The nanobody in this design run covers a patch of helices and neighboring loops on UPF0235 protein AMJ37_00780, from Chloroflexota. The patch mixes greasy leucines with polar side chains and exposed backbone that is free to form hydrogen bonds.

Target sequence: MIERHANITVQVQPNARHSQALGFEDGILHVKIAAPPVKGKANRELVKFLSQLLGVSKGSITIERGLTGRRKVIAIAGLDRDQIIECIKRLGA

Starting nanobody: QVQLVESGGGVVQPGRSLRLSCAASGFKYKSAWMGWYRQAPGKQRELVASIMLSGNHANYADSVKGRFTISRDNSKNTMYLQMNSLKPEDTAVYYCATNTVDETEGEVEFHWGQGTQVTVSS

A model of the two together, with the target as the first chain:
Amino acid sequence: MIERHANITVQVQPNARHSQALGFEDGILHVKIAAPPVKGKANRELVKFLSQLLGVSKGSITIERGLTGRRKVIAIAGLDRDQIIECIKRLGA
Amino acid sequence: QVQLVESGGGVVQPGRSLRLSCAASGFKYKSAWMGWYRQAPGKQRELVASIMLSGNHANYADSVKGRFTISRDNSKNTMYLQMNSLKPEDTAVYYCATNTVDETEGEVEFHWGQGTQVTVSS
Repeated sequence: MIERHANITVQVQPNARHSQALGFEDGILHVKIAAPPVKGKANRELVKFLSQLLGVSKGSITIERGLTGRRKVIAIAGLDRDQIIECIKRLGA
Repeated sequence: QVQLVESGGGVVQPGRSLRLSCAASGFKYKSAWMGWYRQAPGKQRELVASIMLSGNHANYADSVKGRFTISRDNSKNTMYLQMNSLKPEDTAVYYCATNTVDETEGEVEFHWGQGTQVTVSS
């Protein structure tokens, strides 16, 4: 069984009207998050959004670094980095 | 508009198999994956299986690995979940799901069907 995983760096803009992926820029995934910048709320919405974006469970997604900042290192189980990039590209980002 | 219609649910004995189908329409929007969620009474909806629409990679919940297989019909907008060796804990409403994006606004939308009941009991 092949166990796939990736770490990605995500730049978060909170307080958006809609959560959306803006795309990769310099290897960083830029996202808007429809939640206030109160730590727990924005982080929970980010995990929910990434789960829906990538088709993996919320439990497959861990914020490893940057819990209090806008730039975060996210661990994702079930996909490798190329698959994440292709998923985002297929959604037009 | 994306429409997802599930079928193939039923009542079966433990150890038996069912095959769920999801008929999809309105795929004018871009989509990255299709999948199945399930919700047992009083529990949260959980991802069971997903398949990337490019590259054919499938992901499964640990509780169904080796027993369930997700697949797509290349000639139709139909997705399947083959459920073998069913257990009582697989009893749930099963929902077909996908994401789409509106190209002009970039908003990713998450879509569910109405669900099909699977009951595994003696």

Every structure and binding outcome here comes from computer prediction, not measurement. Residues are numbered sequentially along each chain, not by an antibody scheme. Swaps are always in the binder, whose binding loops are CDR1, CDR2 and CDR3.

## Variant 1: positions 54 and 55

The swaps are Ser54 to Ile and Gly55 to Asp, both in CDR2. The serine grazes target Glu86 and Arg90, while the glycine has no steady partner. Claim: this variant is predicted to bind better than the starting design. Agree or disagree?

Result: Disagree; it's about equal, so the starting design stays. Ile54 rests against target Glu86 and Asp55 hydrogen-bonds to target Gln83, but the added contacts bring no net gain.

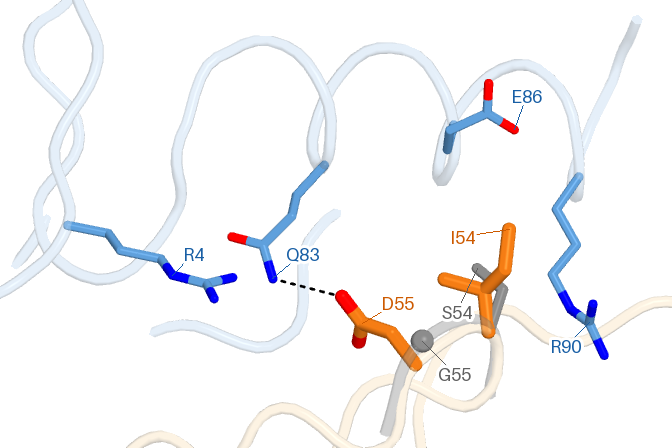
Ser54 to Ile and Gly55 to Asp near target Gln83, Glu86 and Arg90, with old side chains gray, new ones orange and target residues blue. These views use one predicted model apiece and draw its polar contacts as dashes; the text counts only contacts that most of the models share.

## Variant 2: positions 29, 52 and 55

Binder Met52 lies against target Leu79, while binder Tyr29 and Gly55 make no lasting contact. Is predicted binding impaired by Tyr29 to Glu, Met52 to Leu and Gly55 to Asp?

Result: Not at all; it's greatly enhanced, and this becomes the best design so far. Leu52 touches both target Leu79 and Gln83, Asp55 hydrogen-bonds to that glutamine, and Glu29 has no steady partner. Leucine may fit this partly greasy spot better, though no swap can take the credit alone.

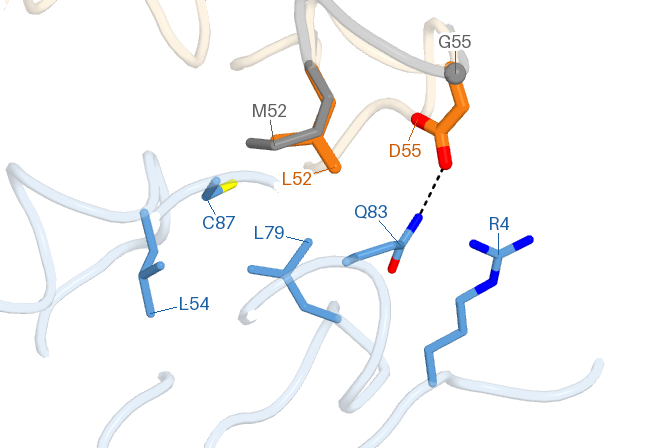
Met52 to Leu and Gly55 to Asp near target Leu79, Gln83 and Cys87.

## Variant 3: positions 107 and 110

In CDR3, Glu107 touches and hydrogen-bonds to target His18, and Phe110 leans on target Gln52. What do Glu107 to Ile and Phe110 to Ile do to target engagement?

Result: Engagement is predicted to be stronger, and both swaps join the best design so far. Each isoleucine keeps its predecessor's partner, although the hydrogen bond goes. Compact nonpolar packing may be enough at these sites.

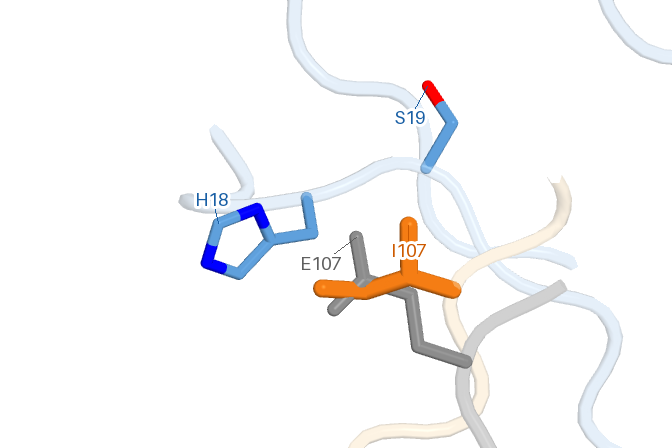
Glu107 to Ile beside target His18 and Ser19.

## Variant 4: positions 31 and 105

The backbone of binder Ser31 hydrogen-bonds to target Arg90, and binder Glu105 brushes target Gln20. Is Ser31 to Tyr with Glu105 to Ser predicted to improve on the best design so far?

Result: No, it's a step backward and is dropped. Both contacts persist, but binder Asn99 loses its bond to the backbone of target Gln52. That indirect loss may contribute.

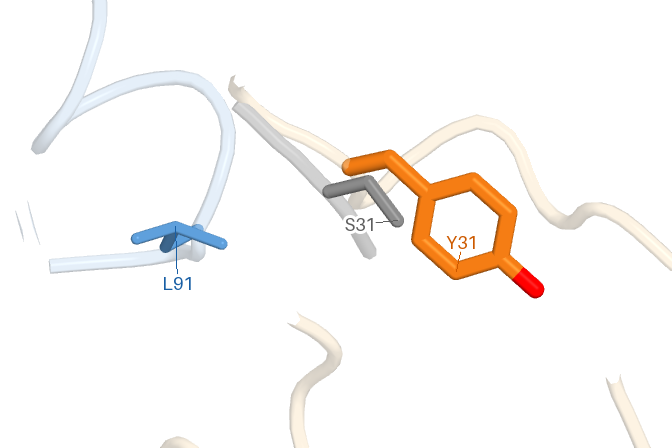
Ser31 to Tyr near target Leu91.

## Variant 5: positions 33 and 59

Here the swaps are Trp33 to Ile and Asn59 to Val. The tryptophan covers target Leu54 and Gly55 and bonds to the backbone of target Gln52, while the asparagine bonds to that of target Gly78. Claim: predicted binding beats the best design so far. Agree or disagree?

Result: Disagree; it's worse, and neither swap is kept. Ile33 touches only target Gly55, and Val59 meets target Val56 and Leu79. Neither side chain can hydrogen-bond, which probably leaves target backbone unsatisfied.

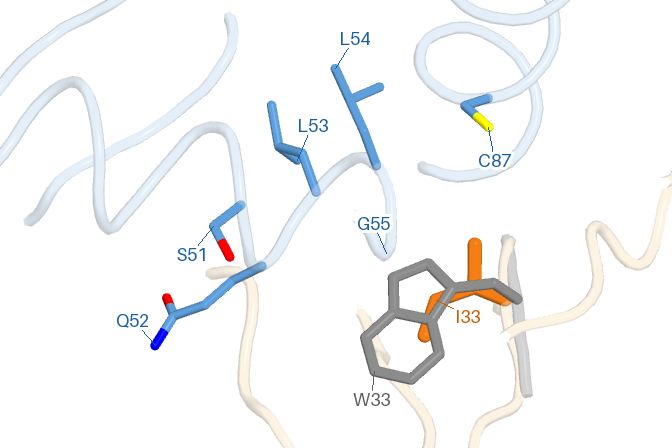
Trp33 to Ile near target Gln52, Leu54 and Gly55.

## Variant 6: positions 55 and 59

Binder Asp55 bonds to target Gln83, and binder Asn59 to the backbone of target Gly78. Do Asp55 to Ser and Asn59 to Met impair binding?

Result: Yes, predicted binding is impaired, and the variant is set aside. Ser55 scarcely reaches target Gln83, while Met59 lies against target Val56 and Leu79. The greasy contact apparently cannot repay two lost hydrogen bonds.

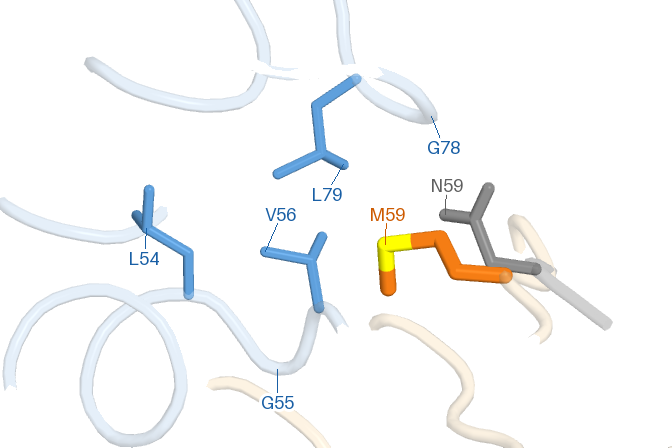
Asn59 to Met near target Val56, Gly78 and Leu79.

## Variant 7: positions 52, 107 and 110

Binder Leu52 contacts target Leu79 and Gln83, while binder Ile107 and Ile110 meet target His18 and Gln52, respectively. How does engagement respond to Leu52 to Ile, Ile107 to Arg and Ile110 to Gln?

Result: It's predicted to be far weaker, so none is kept. Arg107 and Gln110 retain their partners, the glutamine adding a hydrogen bond. However, Ile52 loses target Gln83, and binder His57 loses its bond to target Gly78. Branching closer to the backbone at position 52 may unsettle CDR2.

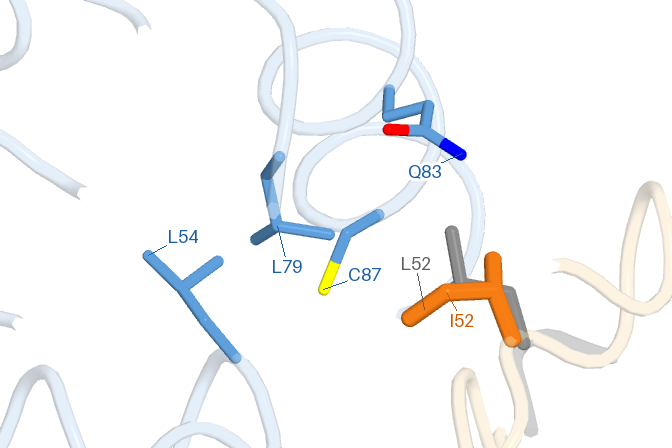
Leu52 to Ile near target Leu79 and Gln83.

## Variant 8: positions 31 and 59

Binder Ser31 and Asn59 bond to target Arg90 and Gly78, respectively. Would you expect Ser31 to Asp with Asn59 to Asp to improve on the best design so far?

Result: No, the prediction is a large step backward, and both are dropped. No reliable bound arrangement emerges, so contacts cannot explain it. One possibility is that a negative charge sits poorly against the target's backbone.

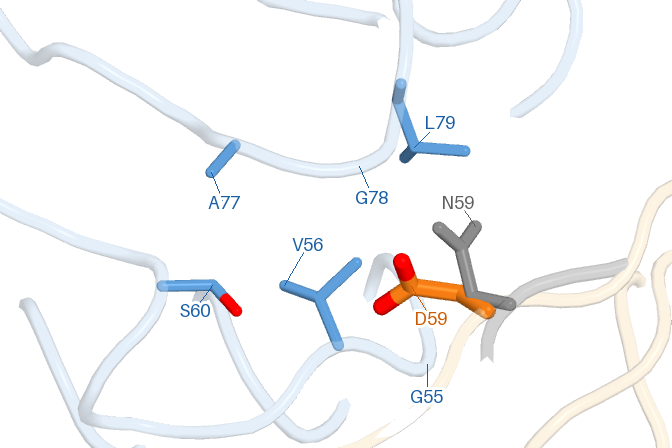
Asn59 to Asp near target Val56, Gly78 and Leu79.

## Variant 9: positions 32, 54 and 105

This variant combines Ala32 to Leu, Ser54 to Ile and Glu105 to Arg. The alanine touches target Cys87 and Leu91, the serine meets target Glu86, and the glutamate skims target Gln20. Claim: predicted binding beats the best design so far. Agree or disagree?

Result: Disagree; it's about equal, and nothing carries forward. Leu32 adds target Leu53, Ile54 adds target Gln83, Cys87 and Arg90, and the Arg105 backbone bonds to target Gln20. Losses may offset this, since binder Ser31 gives up its bond and binder Leu52 leaves target Leu79.

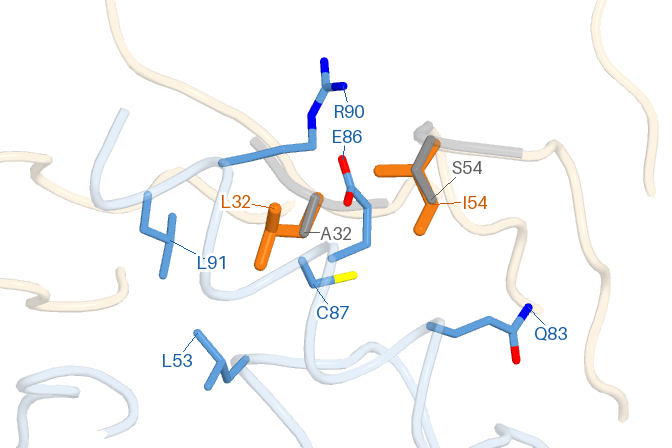
Ala32 to Leu and Ser54 to Ile near target Glu86, Cys87, Arg90 and Leu91.

## Variant 10: positions 53, 55 and 105

Binder Leu53 and Glu105 only graze target Arg90 and Gln20, respectively, while binder Asp55 bonds to target Gln83. Is binding impaired by Leu53 to Pro, Asp55 to Thr and Glu105 to Ala?

Result: Yes, predicted binding is badly impaired, and the variant is discarded. The Ala105 backbone bonds to target Gln20, but Thr55 loses the aspartate's bond and binder Leu52 slips off target Leu79. The rigid proline may also distort CDR2.

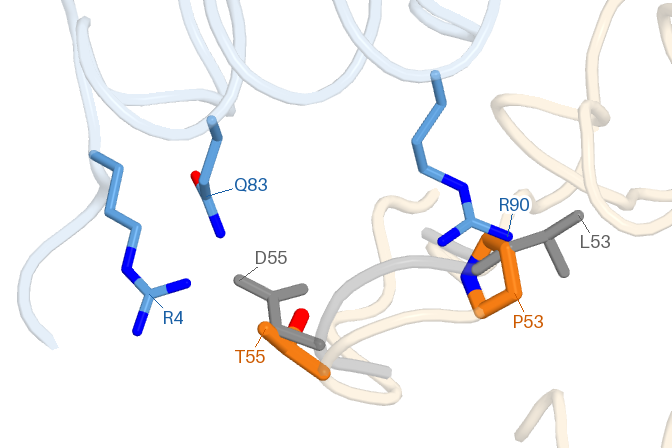
Asp55 to Thr and Leu53 to Pro near target Arg4, Gln83 and Arg90.

## Variant 11: positions 31, 32 and 55

Binder Ser31 and Asp55 bond to target Arg90 and Gln83, respectively, and binder Ala32 nestles against target Cys87 and Leu91. What follows for engagement from Ser31 to Asp, Ala32 to Ser and Asp55 to Arg?

Result: Much weaker engagement is predicted, so the swaps go no further. Arg55 forms a salt bridge with target Glu86, but both hydrogen bonds vanish, along with the packing at binder positions 32 and 52. One charge pair seems poor compensation.

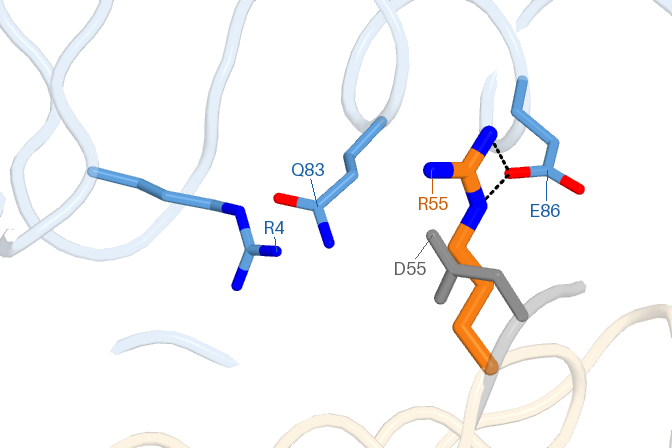
Asp55 to Arg near target Arg4, Gln83 and Glu86.

## Variant 12: positions 33, 99 and 106

Binder Trp33 and Asn99 both bond to the backbone of target Gln52, the asparagine also to that of target Leu53. Binder Gly106 brushes target Gln20. Are Trp33 to His, Asn99 to Met and Gly106 to Asn predicted to improve on the best design so far?

Result: No, they're a large step backward and are left behind. His33 bonds to the target backbone and the Asn106 backbone to target Gln20, but Met99 merely touches the asparagine's partners. Losing those bonds, the large tryptophan ring, or both may be responsible.

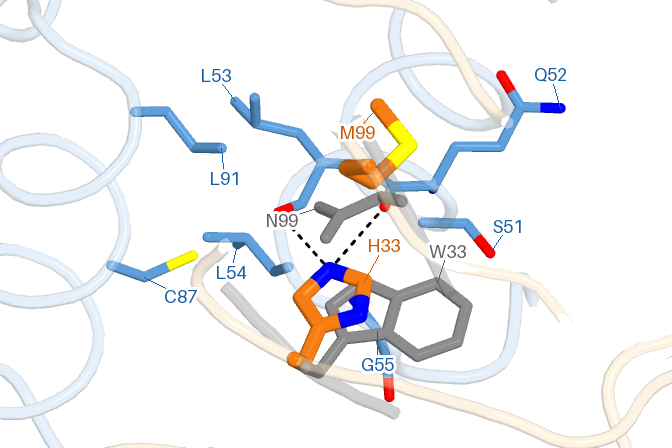
Trp33 to His and Asn99 to Met near target Gln52, Leu53 and Gly55.

## Variant 13: positions 30, 52 and 54

The swaps are Lys30 to Arg, Leu52 to Ile and Ser54 to Ile. The lysine touches target Arg90, the leucine target Leu79 and Gln83, and the serine target Glu86. Claim: predicted binding beats the best design so far. Agree or disagree?

Result: Disagree; it's far worse, and none is kept. Arg30 holds its contact and Ile54 adds target Cys87. As in variant 7, Ile52 loses target Gln83 and binder His57 loses its bond to target Gly78, making the shared swap the leading suspect.

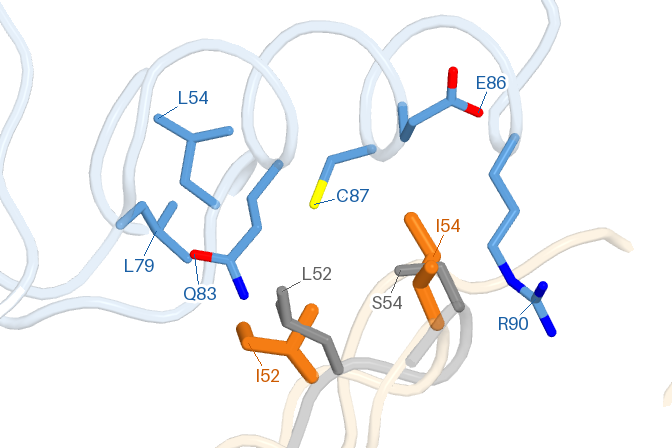
Leu52 to Ile and Ser54 to Ile near target Leu79, Gln83, Glu86 and Cys87.

## Variant 14: positions 31 and 101

Binder Ser31 bonds through its backbone to target Arg90, and binder Val101 rests on target Leu91. Do Ser31 to Asn and Val101 to Ala impair binding?

Result: No, predicted binding is preserved, and the best design so far stands. Both contacts survive, plausibly because one uses the backbone and the other needs only a small nonpolar group.

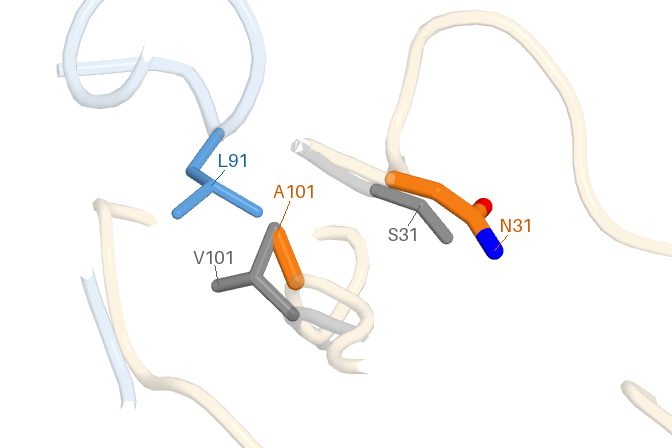
Ser31 to Asn and Val101 to Ala near target Leu91.

## Variant 15: positions 52 and 107

Binder Leu52 sits against target Leu79 and Gln83, and binder Ile107 against target His18. What happens to engagement with Leu52 to Glu and Ile107 to Leu?

Result: It's predicted to be far weaker, and both are dropped. Leu107 adds target Gln20, but Glu52 keeps only target Leu79, and binder Asn59 loses its bond to target Gly78. Pressing a charge against a leucine is a likely cost.

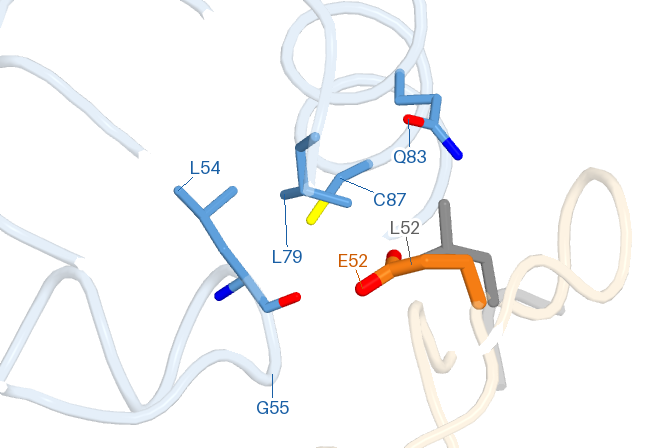
Leu52 to Glu near target Leu54, Leu79 and Gln83.

## Variant 16: positions 50 and 53

Binder Ser50 bonds to the backbone of target Gly55, and binder Leu53 skims target Arg90. Is Ser50 to Thr with Leu53 to Val predicted to improve on the best design so far?

Result: No, it's roughly equal and is not adopted. Thr50 keeps the bond, presumably through its hydroxyl, and Val53 makes fuller contact with target Arg90. These conservative swaps appear to be tolerated.

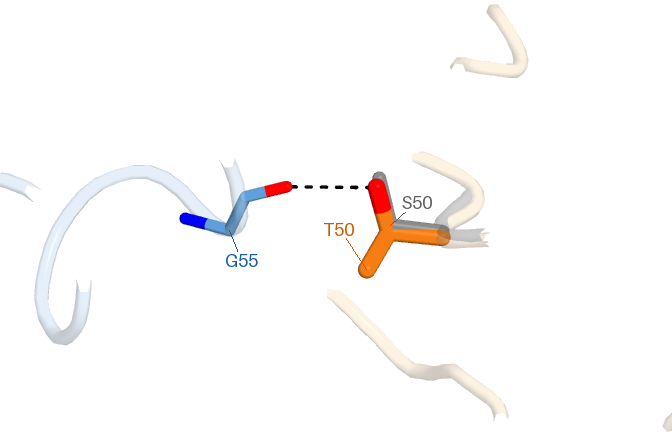
Ser50 to Thr beside target Gly55.

## What this target wants

The overall best is variant 3, which is predicted to bind far better than the start. It carries Tyr29 to Glu, Met52 to Leu, Gly55 to Asp, Glu107 to Ile and Phe110 to Ile.

Final nanobody: QVQLVESGGGVVQPGRSLRLSCAASGFKEKSAWMGWYRQAPGKQRELVASILLSDNHANYADSVKGRFTISRDNSKNTMYLQMNSLKPEDTAVYYCATNTVDETEGIVEIHWGQGTQVTVSS

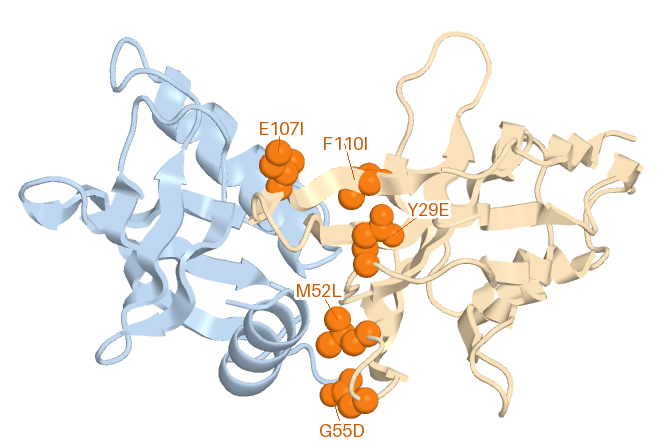
The whole final complex, with the target pale blue, the binder pale orange and side chains that differ from the start as orange spheres.

Because swaps always come in groups here, lessons about single positions are inferences. In CDR2, the predictions favor leucine at position 52 against target Leu79 and Gln83, with aspartate at 55 bonding to that glutamine. They also favor keeping the binder side chains that hydrogen-bond to target backbone: Trp33, His57, Asn59, Asn99 and a serine or threonine at 50. Nonpolar side chains suit binder positions 32 and 101 by target Leu91, and isoleucines suit 107 and 110 by target His18 and Gln52.

The predictions argue against isoleucine or glutamate at binder position 52, against replacing Asp55, and against trading bonds to the target's backbone for greasy contact. Extra contacts alone are no guarantee of better predicted binding on this surface.